# Fitting a nanobody to a helix and sheet on KDO transferase-3

Let's begin with a tryptophan. It sits in a helical stretch near the C-terminus of our target, KDO transferase-3 from Pseudomonadaceae, and its broad ring stands out among nearby alanines and glycines. Beside that stretch lie strands carrying a tyrosine and a phenylalanine, with charged residues around the edges.

Here is the target sequence, which may be one domain of the protein: MSRDFAPLRNSQRGPVLLLASGPSAAELNLDAWQDVPIITMNGAIAKLSGSGIRPLFYVCSDLSFAEQQPELYECGLEQAQRLALWPTAIESLAESRQAKAHALRRAPSTRLEHYLGLERDQAERTLTLLSRRARDIGFSRDMDYGIFDVRTVAFIALQLAYHLGFTRIYLAGVDLNARAPRFYEGGADARSPCGLDEHLHNRILPGLKVMQDVMTAAGRQVFNLSRCSCIPAQLIPRADLAAVEAGWLGQRTRQAG

And here is the starting binder, a nanobody of 120 residues: DVQLVESGGGLVQAGGSLRLSCAASGFTISDYYMYWGRQAPGKGREWVSGIKKGEDATAYASSVKGRFTISRDNAKNTLYLQMNNLKPEDTALYYCAKLTNIDGVFTAYWGQGTQVTVSS

Backbone model:
Amino acid sequence: MSRDFAPLRNSQRGPVLLLASGPSAAELNLDAWQDVPIITMNGAIAKLSGSGIRPLFYVCSDLSFAEQQPELYECGLEQAQRLALWPTAIESLAESRQAKAHALRRAPSTRLEHYLGLERDQAERTLTLLSRRARDIGFSRDMDYGIFDVRTVAFIALQLAYHLGFTRIYLAGVDLNARAPRFYEGGADARSPCGLDEHLHNRILPGLKVMQDVMTAAGRQVFNLSRCSCIPAQLIPRADLAAVEAGWLGQRTRQAG
Amino acid sequence: DVQLVESGGGLVQAGGSLRLSCAASGFTISDYYMYWGRQAPGKGREWVSGIKKGEDATAYASSVKGRFTISRDNAKNTLYLQMNNLKPEDTALYYCAKLTNIDGVFTAYWGQGTQVTVSS
């Protein structure tokens, strides 16, 4: 059946790549990342398809994705070492895949007792009085307590990376335009690279601010590898993709030529 | 002052060859991991080839392996990239870089670059 996340707490250290489907993901040299754990999500598994690289986790929080992109979903289910899925999605899996699946759950809604410190060890909440919706923005330290969802799967992956214990987190393909360019849905065309949708300002950026406060307090670093991201560099510092990849390649033991 | 000055770029037809040079000053290239990167118009910087400090162990991006050769001349404090069998997709600004590692975070100092344009 589905597994909880508790046994995996702090099972990892060092770097992780969070691979989403934005355009900046196309610039990765996968040879450089072979020894770095990868958490990928939804359709971003396409970058790894056929490469032989097995992501540590495949995260799919979009319940419609399996019906809309069944071949990509199948790739994620097969190629990843572990799965992070909603319980209903896990129930539809073959038994062998359920053995590697971990059940996502939502963090409890904000209550009055949270203003008095309830569950503070499990999650950091905004606790604003300005808006009911803003009160439910937070960042989870414990995947089994539940996740906060700010309308992007990358935020779920950040909470997972924290739970696992990674100390250097690299974002690729998190350009914040990914919600608009669902080419398989025939929706709106996201022509602006830094287009501001309502979720960016009202949920995503406030959530990332809480995330950064939690990461900084834990001595962990988050870097954005994208050149063209709507995430302010003051919120998530940029890192030079070419330099980071050169560093990984330089650390490996390599045979002469 | 650390300086990296690239040269040897130009216009060349597909199938042709170019040799790039990177003259370094203010540091000794053999003490650092040195690499060549490239940036095509509208794209990010891409790692192309590197050479390990103190050793002549080399590495190449899959897109250039077998066609490009990185080398250095420690006496001249100069890094080279021999590029053979050039393709239009190799068109880019090519730069050399000195890799640094500060508290586990890789960063680079890189030069102004030299333009390589591969036609038809």

Every structure and binding effect I'll describe was computed, and nothing was measured. Residues are numbered sequentially along each chain, with no antibody numbering scheme. Each mutation was made on the best design so far, which I'll call the current lead, and was judged against it.

## Trial 1: A59D

We start in CDR2 with A59D, which was predicted to stabilize the complex greatly. The binder's Ala59 had made no steady contact with the target, and the new aspartate only grazed target Leu249. Over in CDR3, binder Leu99 gained packing against target Gly247.

A negative charge may have suited this neighborhood, since the target carries Arg252 and Arg254 just along the chain. Still, the contacts themselves did not explain so large a gain. Asp59 was carried forward.

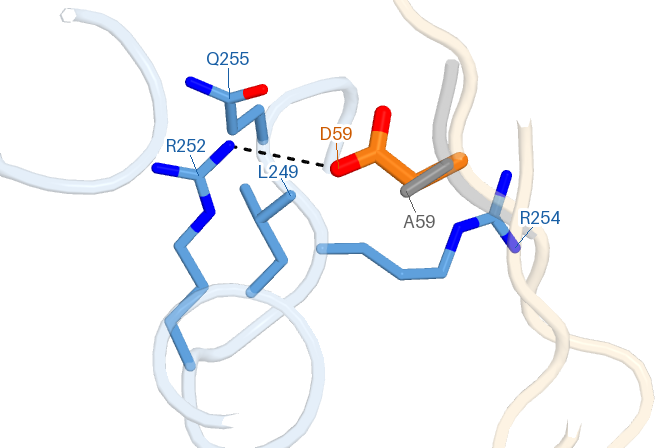
The A59D mutation, with the old side chain in gray, the new one in orange, and target Leu249, Arg252, Arg254 and Gln255 in blue. Throughout, dashed lines are the polar contacts of just the one model drawn; the text goes by what most predictions agree on, which may be fewer bonds.

## Trial 2: K52Y

For K52Y, also in CDR2, the prediction was a strongly destabilized complex. The binder's Lys52 had donated a hydrogen bond to the backbone of target Arg252. With tyrosine there, the nanobody could not be placed reliably, so I have no new contacts to describe. One possibility is that a rigid ring could not follow the path of the slender, flexible lysine. The current lead kept Lys52.

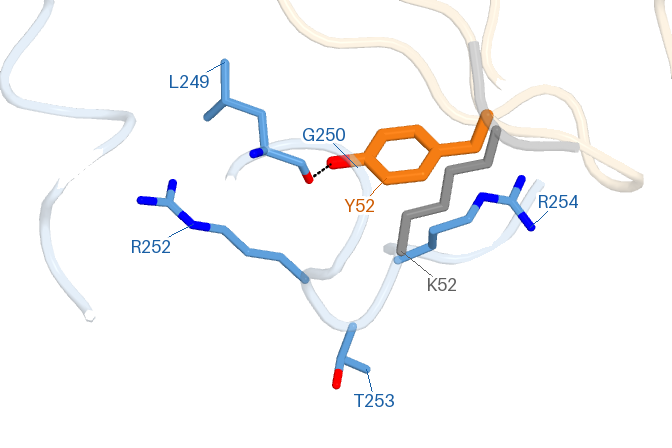
The K52Y mutation beside target Leu249, Gly250, Arg252, Thr253 and Arg254.

## Trial 3: V105L

Now to CDR3, where V105L was predicted to stabilize the complex. Valine had rested against target Phe223. Leucine kept that contact and extended to target Tyr170 and Ala239, so its extra carbon seems to have let it cover more of the hydrophobic patch around the strands.

Back in CDR2, binder Asp59 also formed a salt bridge with target Arg254, which may have contributed. The current lead now carried both Asp59 and Leu105.

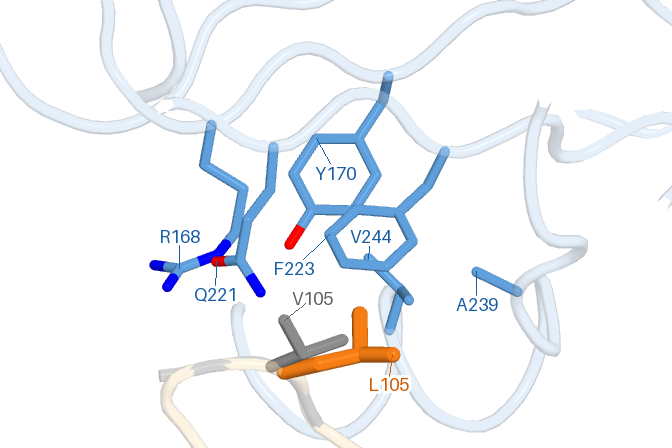
The V105L mutation with target Arg168, Tyr170, Gln221, Phe223, Ala239 and Val244.

## Trial 4: K52Y

K52Y came up again on this updated lead, and it was predicted to destabilize the complex severely. This time there was a pose to inspect. Lysine's hydrogen bond to the backbone of target Arg252 gave way to one from tyrosine to the backbone of Leu249, and the ring lay against target Gly250.

That might sound like a fair exchange, but look at the rest of the interface. Binder Asp59 lost its salt bridge to target Arg254, and binder Leu99 came away from target Ala243. I would infer that accommodating the ring disturbed the fit elsewhere. Lysine stayed.

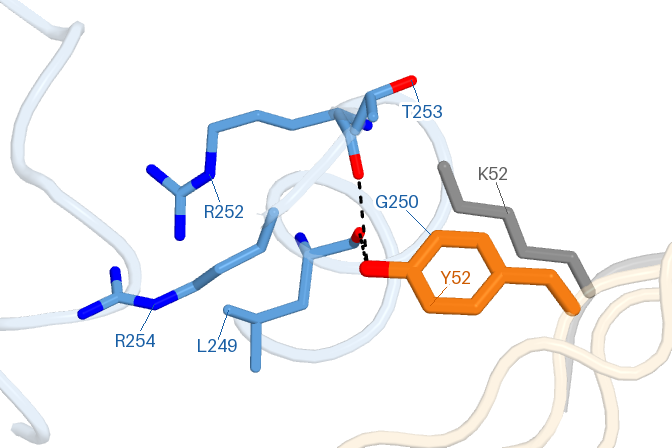
The K52Y mutation shown against target Leu249, Gly250, Arg252, Thr253 and Arg254.

## Trial 5: L99Y

A large destabilization was predicted for L99Y in CDR3. The binder's Leu99 had lain across target Ala243, Ala246 and Gly247, a helix face with very little side chain to it. The tyrosine variant gave no trustworthy pose. Such a face lets a binder approach closely, so there may have been no room for a long aromatic side chain. The mutation was dropped.

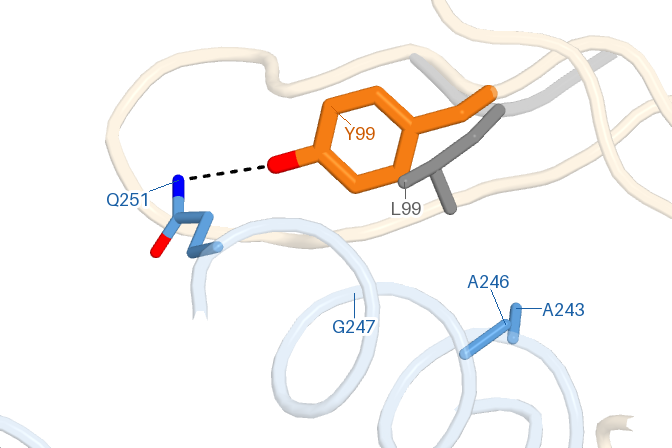
The L99Y mutation near target Ala243, Ala246, Gly247 and Gln251.

## Trial 6: Y33F

Y33F removed a hydroxyl group from CDR1 and was predicted to destabilize the complex. In the current lead, binder Tyr33 touched target Ala246 and Gly250, whereas phenylalanine retained only Gly250. The backbone of binder Gly42, in the framework, also lost its hydrogen bond to target Arg227.

The hydroxyl had shown no hydrogen bond to the target, so any role it played was probably indirect, perhaps in positioning the ring. Tyr33 was retained.

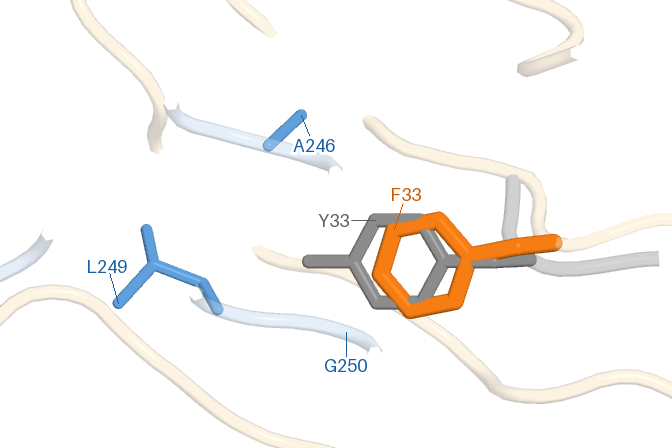
The Y33F mutation with target Ala246, Leu249 and Gly250.

## Trial 7: L99T

Back in CDR3, L99T left the predicted stability about the same. Threonine only brushed target Ala246 and Gly247, giving up leucine's fuller packing on those residues and Ala243. Meanwhile, binder Lys52 gained a hydrogen bond to the backbone of target Gly250, which may have offset the loss.

Set beside the tyrosine result, this suggests that position 99 tolerated shrinking much more readily than growing. With no clear gain, the current lead kept Leu99.

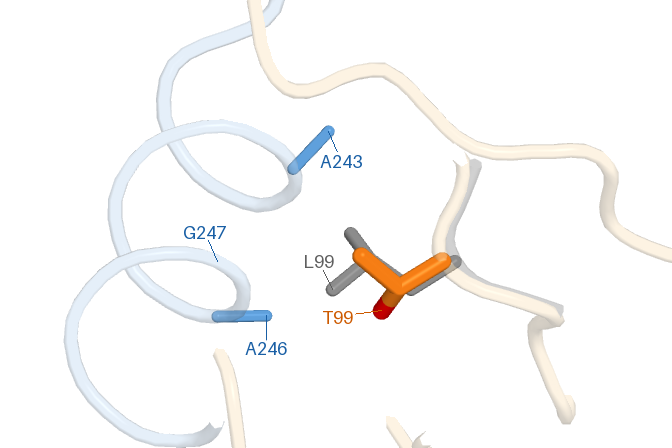
The L99T mutation facing target Ala243, Ala246 and Gly247.

## Trial 8: L105F

L105F put an aromatic ring into CDR3, and the complex was predicted to be far less stable. Binder Leu105 had spanned target Tyr170, Phe223 and Ala239, but phenylalanine met only Phe223.

You might expect an aromatic patch to welcome another ring. Here, apparently, a branched and more adaptable side chain followed the surface better than a flat one. Leu105 remained.

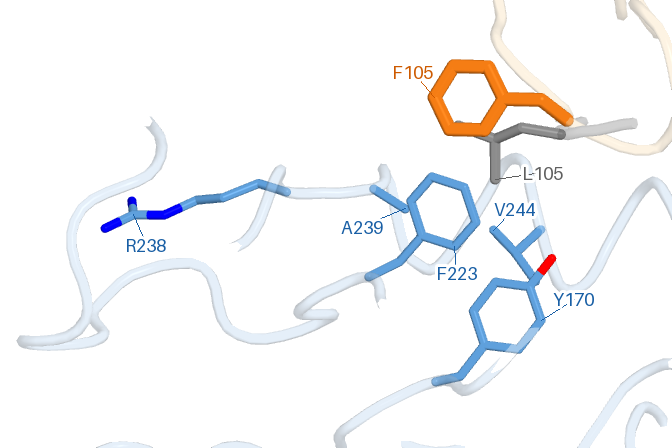
The L105F mutation among target Tyr170, Phe223, Arg238, Ala239 and Val244.

## Trial 9: Y35I

In CDR1, Y35I was predicted to stabilize the complex. Tyrosine and isoleucine both packed against target Ala246, so the visible differences lay elsewhere. Binder Lys52 moved its hydrogen bond from the backbone of target Arg252 to that of Gly250, and packed there too. At target Asp240, a salt bridge from binder Arg45 disappeared and a hydrogen bond from binder Trp110 appeared. Binder Tyr33 also lost contact with target Ala246.

My reading is that the smaller side chain let the nanobody settle differently against the helix, although we cannot assign the gain to any single contact. Ile35 joined Asp59 and Leu105 in the current lead.

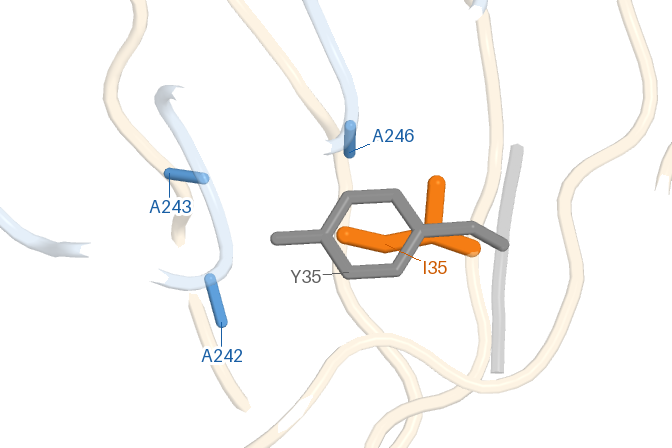
The Y35I mutation next to target Ala242, Ala243 and Ala246.

## Trial 10: F106Y

F106Y, in CDR3, made no appreciable difference to predicted stability. This brings us to our tryptophan, because binder Phe106 lay against target Trp248, along with Gly247 and Gln251. Tyrosine preserved all that packing and added a hydrogen bond to Gln251.

Why no benefit? Polar groups give up bonds to water when they pair, so the net return may have been small. The current lead kept Phe106.

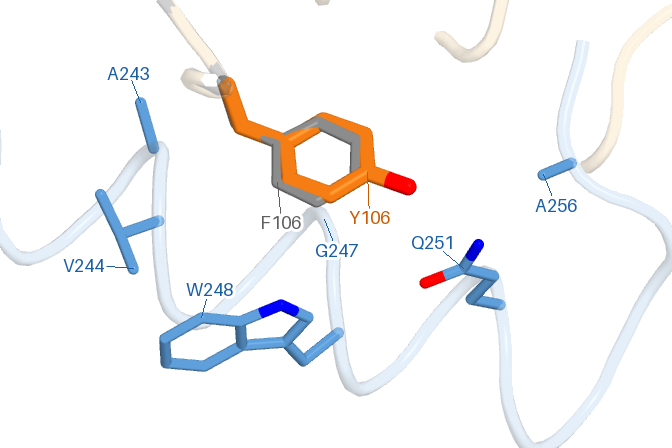
The F106Y mutation with target Ala243, Val244, Gly247, Trp248, Gln251 and Ala256.

## Trial 11: T107E

One residue along, T107E was predicted to destabilize the complex. Both threonine and glutamate made only glancing contact with target Ala243. However, the backbone of binder Gly104 lost its hydrogen bond to target Arg168.

Replacing a short, β-branched residue with a long, charged one may have altered how CDR3 sat. A residue can matter to a loop even when it hardly meets the target. Thr107 stayed.

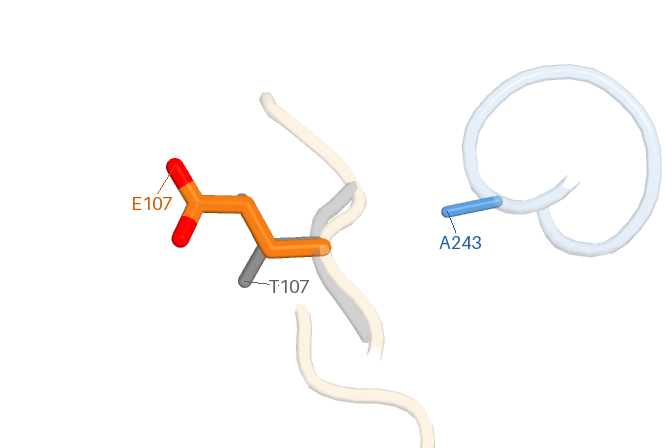
The T107E mutation beside target Ala243.

## Trial 12: D103G

With D103G, also in CDR3, predicted stability was essentially unchanged. The binder's Asp103 had skimmed target Arg168 and Gln221, and glycine skimmed only Gln221. Despite the nearby arginine, the aspartate had formed no steady salt bridge, which probably explains why it was dispensable. The mutation was not carried forward.

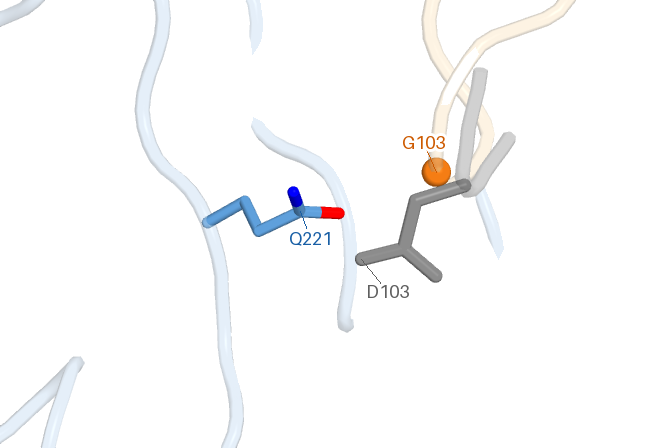
The D103G mutation near target Gln221.

## Trial 13: L105W

The CDR3 mutation L105W was predicted to destabilize the complex. Tryptophan reached target Tyr170 and Phe223 but missed Ala239, which leucine had also covered.

Notice that the penalty was milder than for phenylalanine, even though tryptophan is larger. Size alone therefore cannot order these results, and how each shape fitted the patch is a likelier explanation. The current lead held on to Leu105.

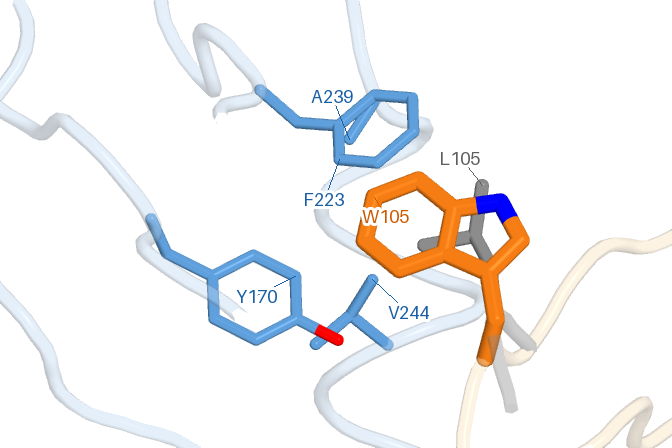
The L105W mutation with target Tyr170, Phe223, Ala239 and Val244.

## Trial 14: F106R

F106R introduced a positive charge into CDR3 and was predicted to destabilize the complex sharply. The ring of binder Phe106 had covered target Gly247, Trp248 and Gln251, and no dependable pose emerged with arginine in its place. Since tyrosine had been tolerated, I would infer that this spot favored an uncharged aromatic ring over a flexible side chain that is costly to remove from water. Phe106 was kept.

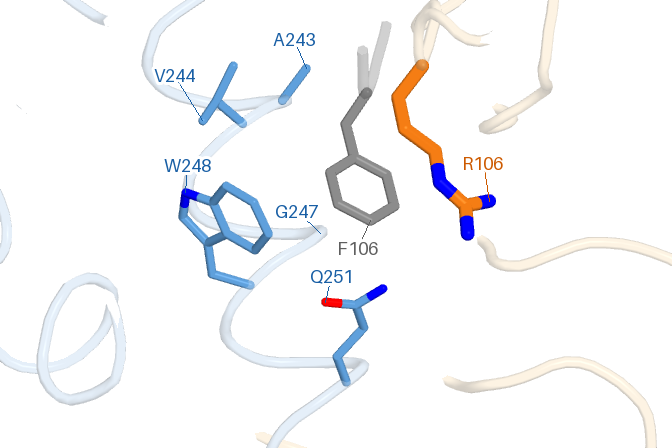
The F106R variant laid onto the earlier design's pose, with target Ala243, Val244, Gly247, Trp248 and Gln251.

## What this target wants from a binder

The best design overall came from trial 9 and combined A59D, V105L and Y35I. Its complex was predicted to be far more stable than the starting one, and its interface was modelled with confidence.

Here is its sequence: DVQLVESGGGLVQAGGSLRLSCAASGFTISDYYMIWGRQAPGKGREWVSGIKKGEDATDYASSVKGRFTISRDNAKNTLYLQMNNLKPEDTALYYCAKLTNIDGLFTAYWGQGTQVTVSS

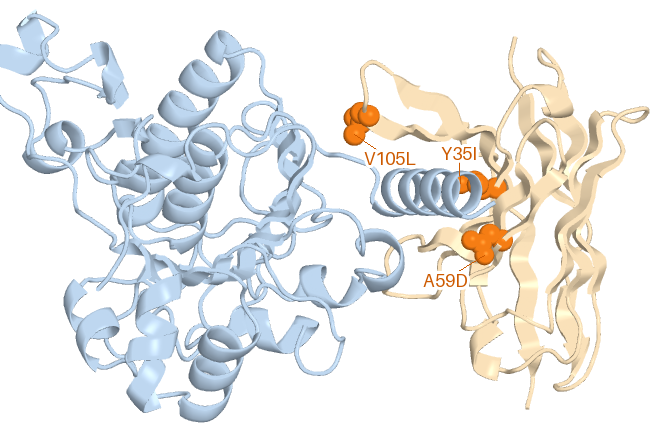
The whole final complex, with the target in pale blue, the binder in pale orange, and the side chains that differ from the start as orange spheres.

So what should you take away? In CDR3, the predictions favored leucine at binder position 105, spanning target Tyr170, Phe223 and Ala239, and phenylalanine or tyrosine at 106, against target Gly247, Trp248 and Gln251. Along the helix's alanines and glycines, they favored tyrosine at binder position 33 and moderately sized side chains at 35 and 99: isoleucine at the former, and leucine or threonine at the latter.

Around that core, they favored polar partners. In the final model, binder Lys52 bonded to the backbone of target Gly250 and lay along Thr253 and Arg254. Binder Asp59 hydrogen-bonded to target Thr253, with its earlier salt bridge no longer evident. The backbones of binder Gly44 and Gly104 held target Glu27 and Arg168, respectively, and binder Trp110 bonded to target Asp240.

The predictions argued against tyrosine at binder positions 52 and 99, phenylalanine at 33, phenylalanine or tryptophan at 105, arginine at 106 and glutamate at 107. Above all, they favored side chains that followed this surface closely, and every ring introduced where there had been none lowered the predicted stability.